Client: The target is a bacterial cupin type-2 domain-containing protein: MDLDKHNLFQAIPANLNDEFFEVIAGNGDVKIERIVSKGHISPDEGWYDQEQHEWVMVLKGAGELTFENGQVVRLLPGEHINIPAHCKHKVSWTQPDEETVWLAVFYS

The starting minibinder is: GSSSLSAEEIYEFAEEAVKYLNENDQEKYNELKEKAAEKEDKVLRKLLKLFRMKVRGGSSSKITEEEKRELVEKLLKAS

Backbone model:
Amino acid sequence: MDLDKHNLFQAIPANLNDEFFEVIAGNGDVKIERIVSKGHISPDEGWYDQEQHEWVMVLKGAGELTFENGQVVRLLPGEHINIPAHCKHKVSWTQPDEETVWLAVFYS
Amino acid sequence: GSSSLSAEEIYEFAEEAVKYLNENDQEKYNELKEKAAEKEDKVLRKLLKLFRMKVRGGSSSKITEEEKRELVEKLLKAS
Repeated sequence: MDLDKHNLFQAIPANLNDEFFEVIAGNGDVKIERIVSKGHISPDEGWYDQEQHEWVMVLKGAGELTFENGQVVRLLPGEHINIPAHCKHKVSWTQPDEETVWLAVFYS
Repeated sequence: GSSSLSAEEIYEFAEEAVKYLNENDQEKYNELKEKAAEKEDKVLRKLLKLFRMKVRGGSSSKITEEEKRELVEKLLKAS
């Protein structure tokens, strides 16, 4: 059994040409993912439209989500939101001067 | 946007990206993203982001061959 601890603020790629996604835990029902951004945003042409619900929190930095209905939500460290399945959204802004670390939990 | 890669080269990247995403092979997908970034190709970078967005969130759906081709063609025509 692997009982090693990990730190979400460590082992971040030195060069972040784009968003970095890493599944850190999960099973067939739940997925826990670390996302690292630095000024990266979603393309204009696309929306996330996910089969699972997503609870997402910002641990460091800042990020902004735009929803299809026009609502915009900025998340600062410690802030979180639950995005229902099929609720279309995209990342519209992330802090360009430092890394933003997100923690996402996908569930059904 | 501009592309420094041929359509054939773009399709080769798309093939690998869809394979790794459909197999849920995050490590290989991230390695592919780094190779793609080295090409400094705007179309390829956007393409990989759009593929990732399509499967994110525990989707049971996989990217089909038709969806792969349609997206590649759309972005190449827009470039």

Consultant: All structures and binding effects here are computed rather than measured, so they may be mistaken.

Client: Tell me plainly whether Lys49Thr, Met53Leu and Arg56Phe together help or harm the binder.

Consultant: They harm predicted binding severely. In the parent sequence, binder Lys49 forms a salt bridge with target Asp18, binder Met53 lies against a target loop that includes Trp47 and Tyr48, and binder Arg56 pairs with target Glu33 and Glu54. The variant has no reliable placement. Removing positive charges from an acidic site probably hurts, but the substitutions cannot be separated here.

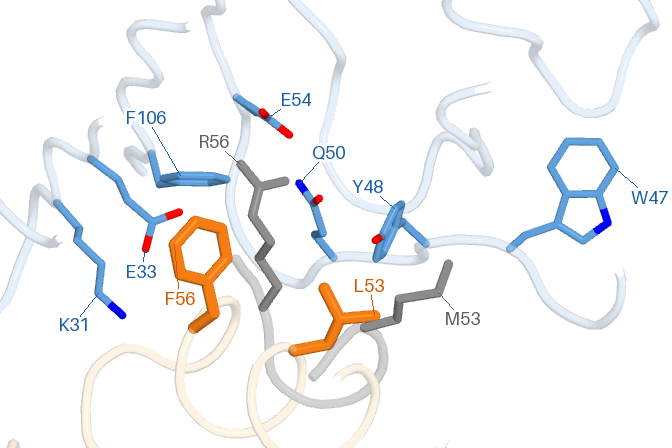
Arg56Phe and Met53Leu, with old side chains gray, new ones orange, and target residues including Glu33, Tyr48 and Glu54 blue. Each close-up shows one of several predicted models, with close polar atoms joined by dashes; only those that persist from model to model count as bonds in the text.

Client: What is the expected effect of Leu50Val, Met53Trp and Ser60His?

Consultant: They are expected to diminish binding. Binder Leu50 and Met53 originally share the target loop around Pro43, while binder Ser60 only grazes target Glu51. Valine may be too short and tryptophan too bulky, though without a dependable model of this complex that is a guess.

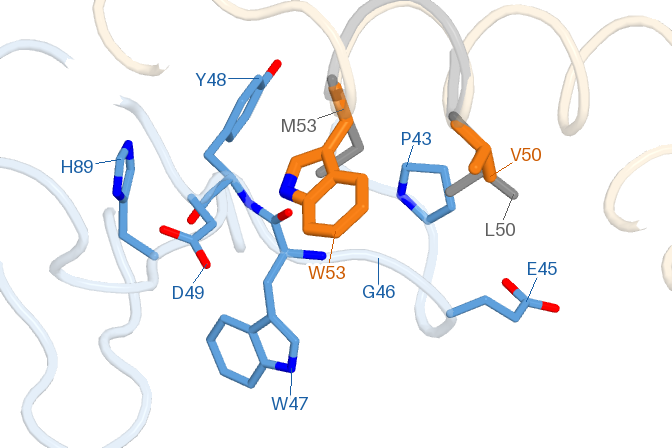
Met53Trp and Leu50Val laid onto the parent's pose, beside target Pro43, Glu45 and Tyr48.

Client: Judge Ser59His: does binding drop?

Consultant: No, it holds steady in the prediction. The binder's serine skims target Glu51, and histidine adds only glancing contact with target Gly28, Gln52 and Ser108. The parent sequence stays as it is.

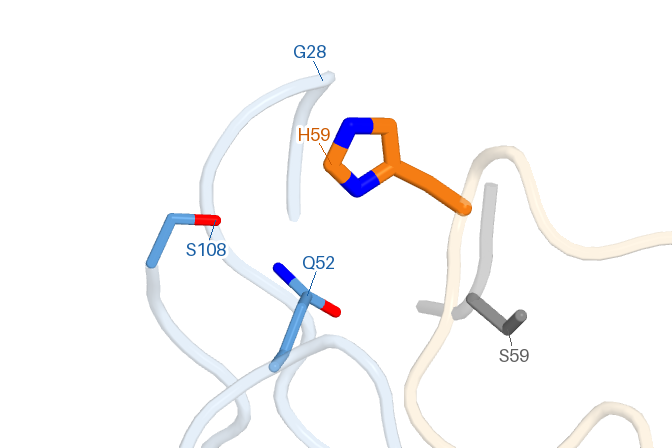
Ser59His near target Gly28, Gln52 and Ser108, with the old binder laid onto the new pose.

Client: True or false: a design with Lys33Arg, Arg52Val and Gly57Trp binds about as well as the parent sequence.

Consultant: False; it is predicted to bind worse. In the parent, binder Lys33 and Gly57 hydrogen-bond to the target backbone at Glu19 and Gln52, respectively. Binder Arg52 rests on target Phe21 and pairs with target Glu33. Valine cannot make that salt bridge, and tryptophan may crowd the binder's loop, but the variant's position is too uncertain to tell.

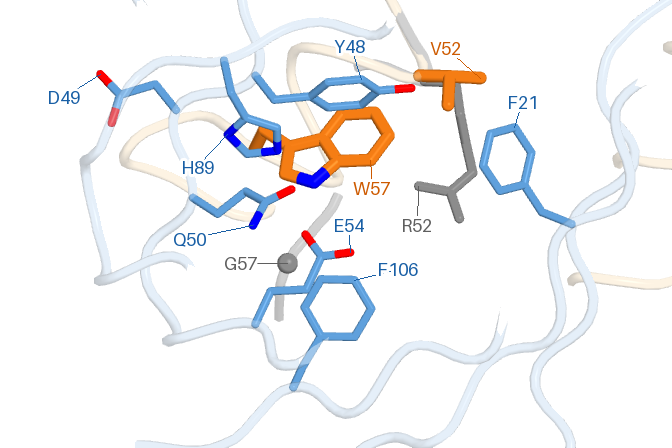
Gly57Trp and Arg52Val superimposed on the parent's pose, near target Phe21, Tyr48 and Gln50.

Client: Does Leu50Ala outperform the parent sequence?

Consultant: No, it is predicted to underperform. Leu50, on the binder's third helix, covers target Pro43 and Glu45, and with alanine no convincing bound arrangement emerges. This lone substitution suggests that a methyl group offers that loop too little surface.

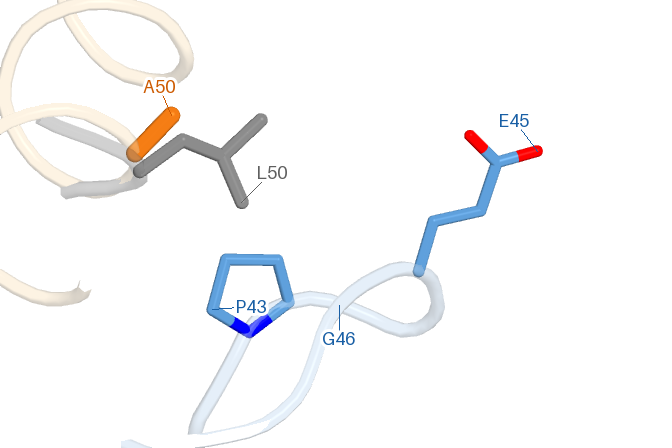
Leu50Ala beside target Pro43, Glu45 and Gly46.

Client: Which direction does binding move with Leu50Tyr, Arg52Ala and Arg56Phe?

Consultant: Sharply downward, by prediction. The new contacts cannot be read with confidence, but both binder arginines that paired with target Glu33 are gone. Leaving that acid without partners is a plausible cost, while the tyrosine's share is unknown.

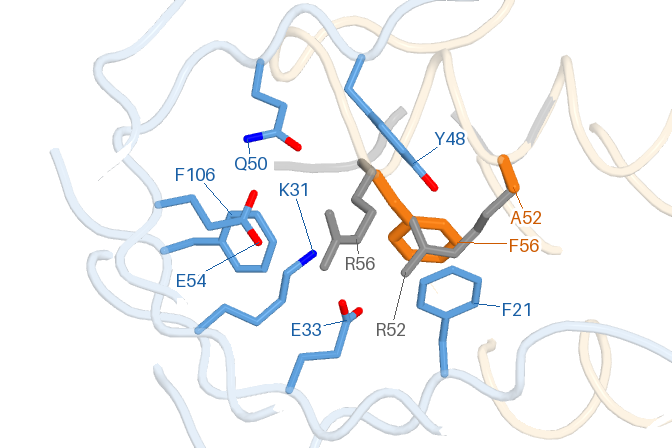
Arg56Phe and Arg52Ala laid onto the parent's pose, near target Phe21, Glu33 and Glu54.

Client: Does Arg52Tyr alone help or harm?

Consultant: It helps predicted binding, and it enters the parent sequence. Binder Tyr52 keeps the contact with target Phe21 and replaces the salt bridge to target Glu33 with a hydrogen bond. An aromatic ring tipped with a hydroxyl seems to suit both neighbors. Nearby, binder Lys49 gains target Glu19 and Phe21 but releases the backbone of target Ile41, and binder Arg45 loses its salt bridge to target Asp18.

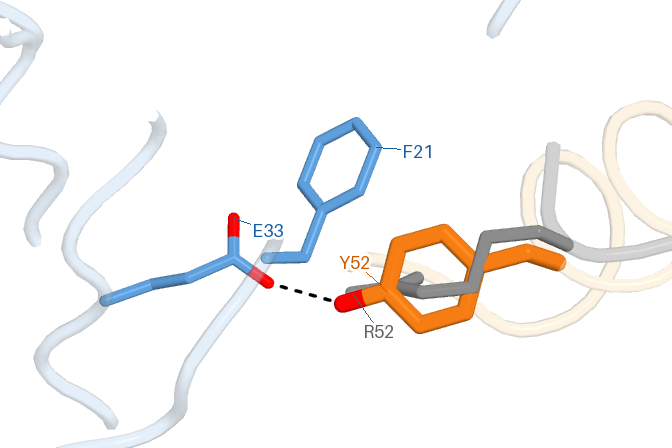
Arg52Tyr with target Phe21 and Glu33.

Client: What should I expect from Arg56Phe, Lys74Arg and Leu75His on this new parent?

Consultant: Expect greatly diminished binding. Binder Phe56 still sits among target Phe21, Tyr48 and Phe106, but loses the salt bridges to target Glu33 and Glu54 and the hydrogen bond to target Gln50. On the binder's fourth helix, Arg74 lets go of target Glu45, while His75 hydrogen-bonds to it. The missing charge at binder position 56 is my main suspect, though this design does not isolate it.

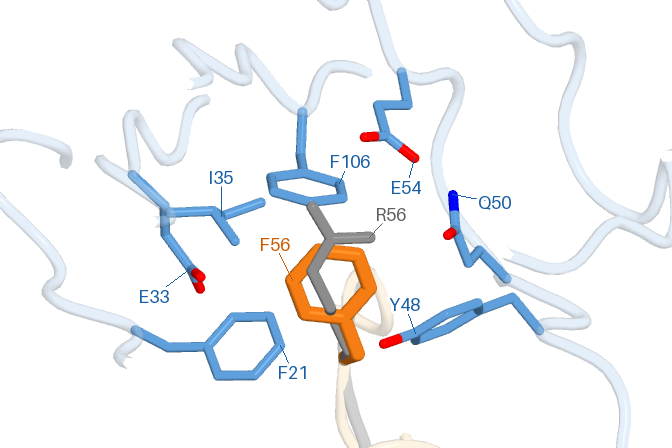
Arg56Phe among target Phe21, Glu33, Tyr48, Glu54 and Phe106.

Client: Does binding drop with Arg56His by itself?

Consultant: Yes, predicted binding drops steeply. Histidine keeps the same aromatic neighbors and hydrogen-bonds to target Glu33 and Gln50, yet the salt bridges disappear. It is shorter than arginine and mostly uncharged, so this pocket apparently needs reach and positive charge as well as packing.

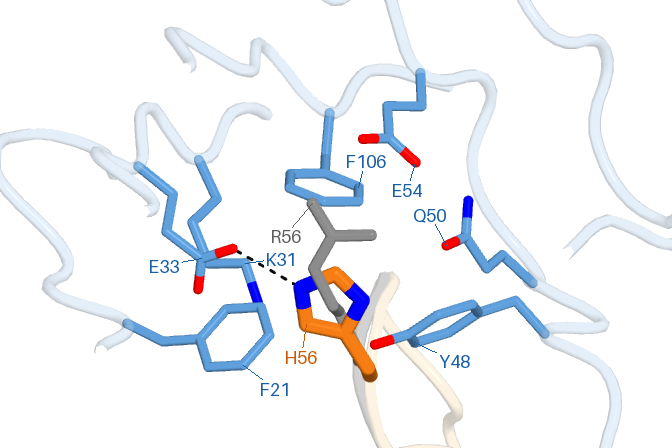
Arg56His with target Glu33, Tyr48, Gln50 and Glu54.

Client: True or false: Leu50Phe, Tyr52Trp and Lys74Gln together leave binding about equal.

Consultant: False; modelled binding is far worse. Binder Phe50 retains target Pro43 and Glu45. Binder Trp52 stays on target Phe21 but no longer bonds to target Glu33, and binder Gln74 makes no lasting contact. Binder Lys46 and Lys49 also lose some packing. The absent tyrosine hydroxyl may explain part of the decline.

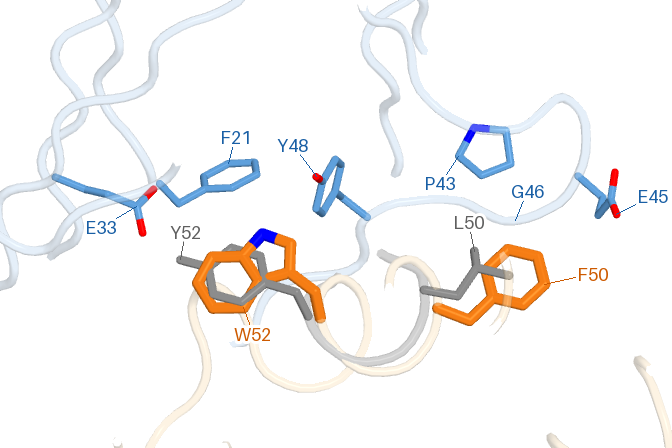
Tyr52Trp and Leu50Phe near target Phe21, Glu33, Pro43 and Glu45.

Client: Does the design with Arg45Asn, Tyr52Ile and Ser61Phe outperform the parent sequence?

Consultant: No, it is predicted to fall far short. Binder Ile52 hardly reaches target Phe21 and cannot hydrogen-bond to target Glu33, while binder Asn45 gives up the arginine's contact with target Asn17. Binder Phe61 settles against target Glu51, but that apparently cannot offset the losses.

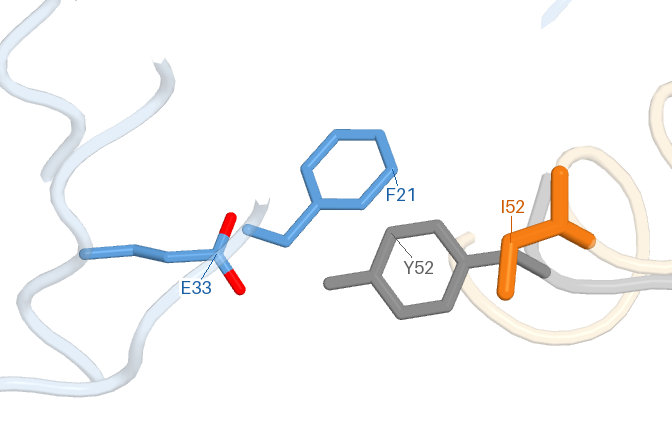
Tyr52Ile with target Phe21 and Glu33.

Client: Which way does binding move with Leu50Phe alone?

Consultant: Nowhere; the prediction stays flat, so leucine remains. Phenylalanine covers the same target residues, Pro43 and Glu45, although binder Lys74 and Leu75 lose touch with the latter. Either large hydrophobic side chain seems adequate. The earlier loss with Leu50Phe therefore probably comes from Tyr52Trp, Lys74Gln or the combination.

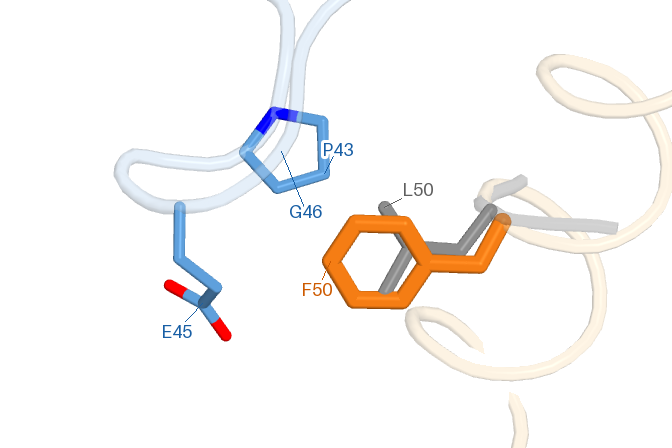
Leu50Phe beside target Pro43, Glu45 and Gly46.

Client: Plainly, do Ala37Leu, Lys49Gly and Leu50Val help or harm?

Consultant: They do great harm to predicted binding. Glycine removes binder Lys49's salt bridges to target Asp18 and Glu19, and may also loosen the helix. Binder Val50 misses target Pro43, and binder Leu37 lacks alanine's contact with target Asn17. The whole binder shifts, and its Tyr52 leaves target Phe21, so the damage extends beyond the substituted positions.

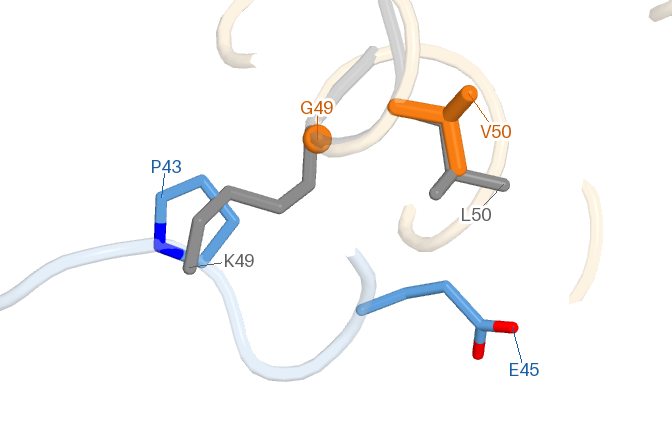
Lys49Gly and Leu50Val near target Pro43 and Glu45, with the old binder laid onto the new pose.

Client: For my report, what is the expected effect of Gly58Asn, Ser59Pro and Glu65Pro?

Consultant: They are expected to enhance binding, and all three join the parent sequence. Binder Gly58 and Ser59 only brush the target. Their replacements engage it: Asn58 hydrogen-bonds to the backbone of target Asp49 and Glu51, and Pro59 rests on target Glu51 and Gln52. Binder Ser60 and Asn30 also gain hydrogen bonds, to target Glu51 and Phe21 respectively. Proline may stiffen the binder's loop in a useful shape. Binder position 65 has no stable contact before or after, and no single substitution can take the credit.

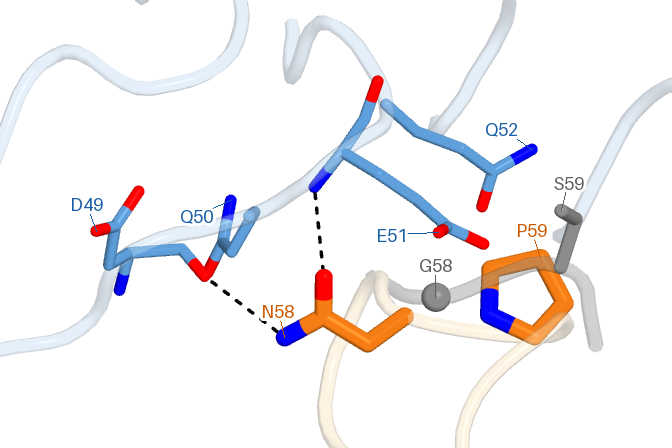
Gly58Asn and Ser59Pro along target Asp49, Gln50, Glu51 and Gln52.

Client: Judge Gln26Leu: does binding fall?

Consultant: No, computed binding holds steady, and glutamine stays. Gln26, on the binder's second helix, touches target Glu22 and Val23 and bonds to the latter's backbone. Leucine instead lies on target Phe21 and Glu22, perhaps an even trade of polar for nonpolar contact.

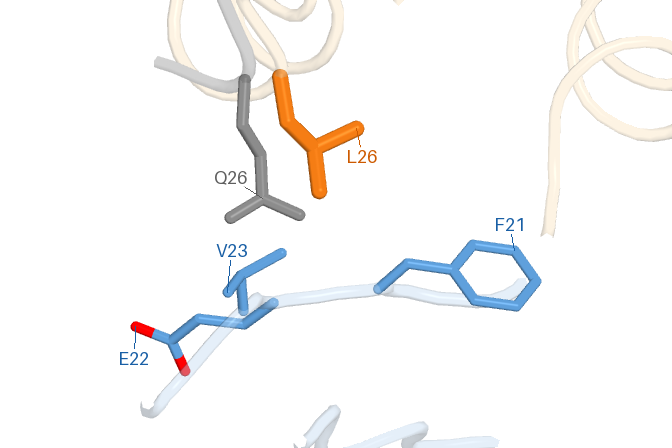
Gln26Leu beside target Phe21, Glu22 and Val23.

Client: True or false: the Glu34Gln design and the parent sequence bind about equally.

Consultant: True, as predicted, so the parent is unchanged. Binder Glu34 has no persistent target contact, and glutamine merely grazes target Asn17. The charge here seems to matter little.

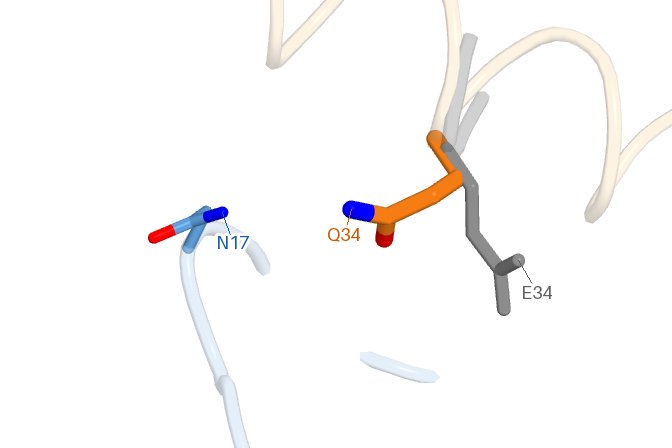
Glu34Gln near target Asn17.

Client: Do Lys33His, Lys46His and Met53Leu together outperform the parent sequence?

Consultant: No, that design is expected to underperform. Binder His33 touches target Phe20 instead of bonding to the backbone of target Glu19. Binder His46 exchanges a salt bridge with target Glu45 for a hydrogen bond to target Asp18. Binder Leu53 contacts target Phe21 and Tyr48 but abandons target Ser42, Pro43, Gly46 and Trp47. Flexible, unbranched methionine may follow that loop better, though it is never substituted alone.

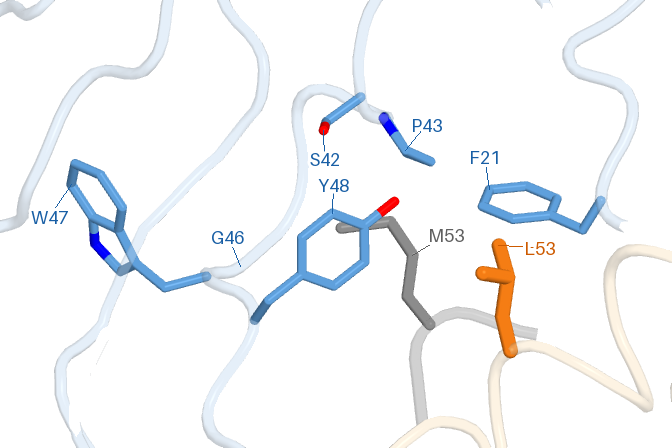
Met53Leu among target Phe21, Pro43, Trp47 and Tyr48.

Client: Which design is best overall?

Consultant: The one carrying Arg52Tyr, Gly58Asn, Ser59Pro and Glu65Pro. It is predicted to bind far better than the start, with a confidently modelled interface: GSSSLSAEEIYEFAEEAVKYLNENDQEKYNELKEKAAEKEDKVLRKLLKLFYMKVRGNPSSKITPEEKRELVEKLLKAS

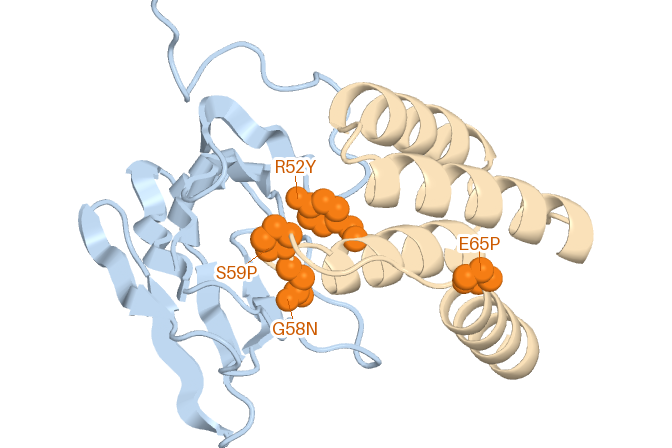
The final complex, with the target pale blue, the binder pale orange and side chains that differ from the start as orange spheres.

Client: What does this target want from a binder?

Consultant: The predictions favor side chains that satisfy its acids while lying against its aromatic rings. Single substitutions give the clearest evidence. Binder position 56 favors arginine, which reaches target Glu33 and Glu54. Binder position 52 favors tyrosine, which serves both target Phe21 and Glu33. Binder position 50 favors a sizeable hydrophobic residue, leucine or phenylalanine, over target Pro43.

Combined substitutions support, less directly, keeping binder Lys46 and Lys49 opposite the acidic loops and binder Met53 against the loop bearing target Trp47. They also favor binder Asn58 and Pro59, next to Gly57, along the target stretch from Asp49 to Gln52.

On the binder, the predictions argue against removing the charge at 56, shrinking 50 to alanine, or giving 52 a side chain that fails to bond with target Glu33. The single substitutions Gln26Leu, Glu34Gln and Ser59His make little predicted difference.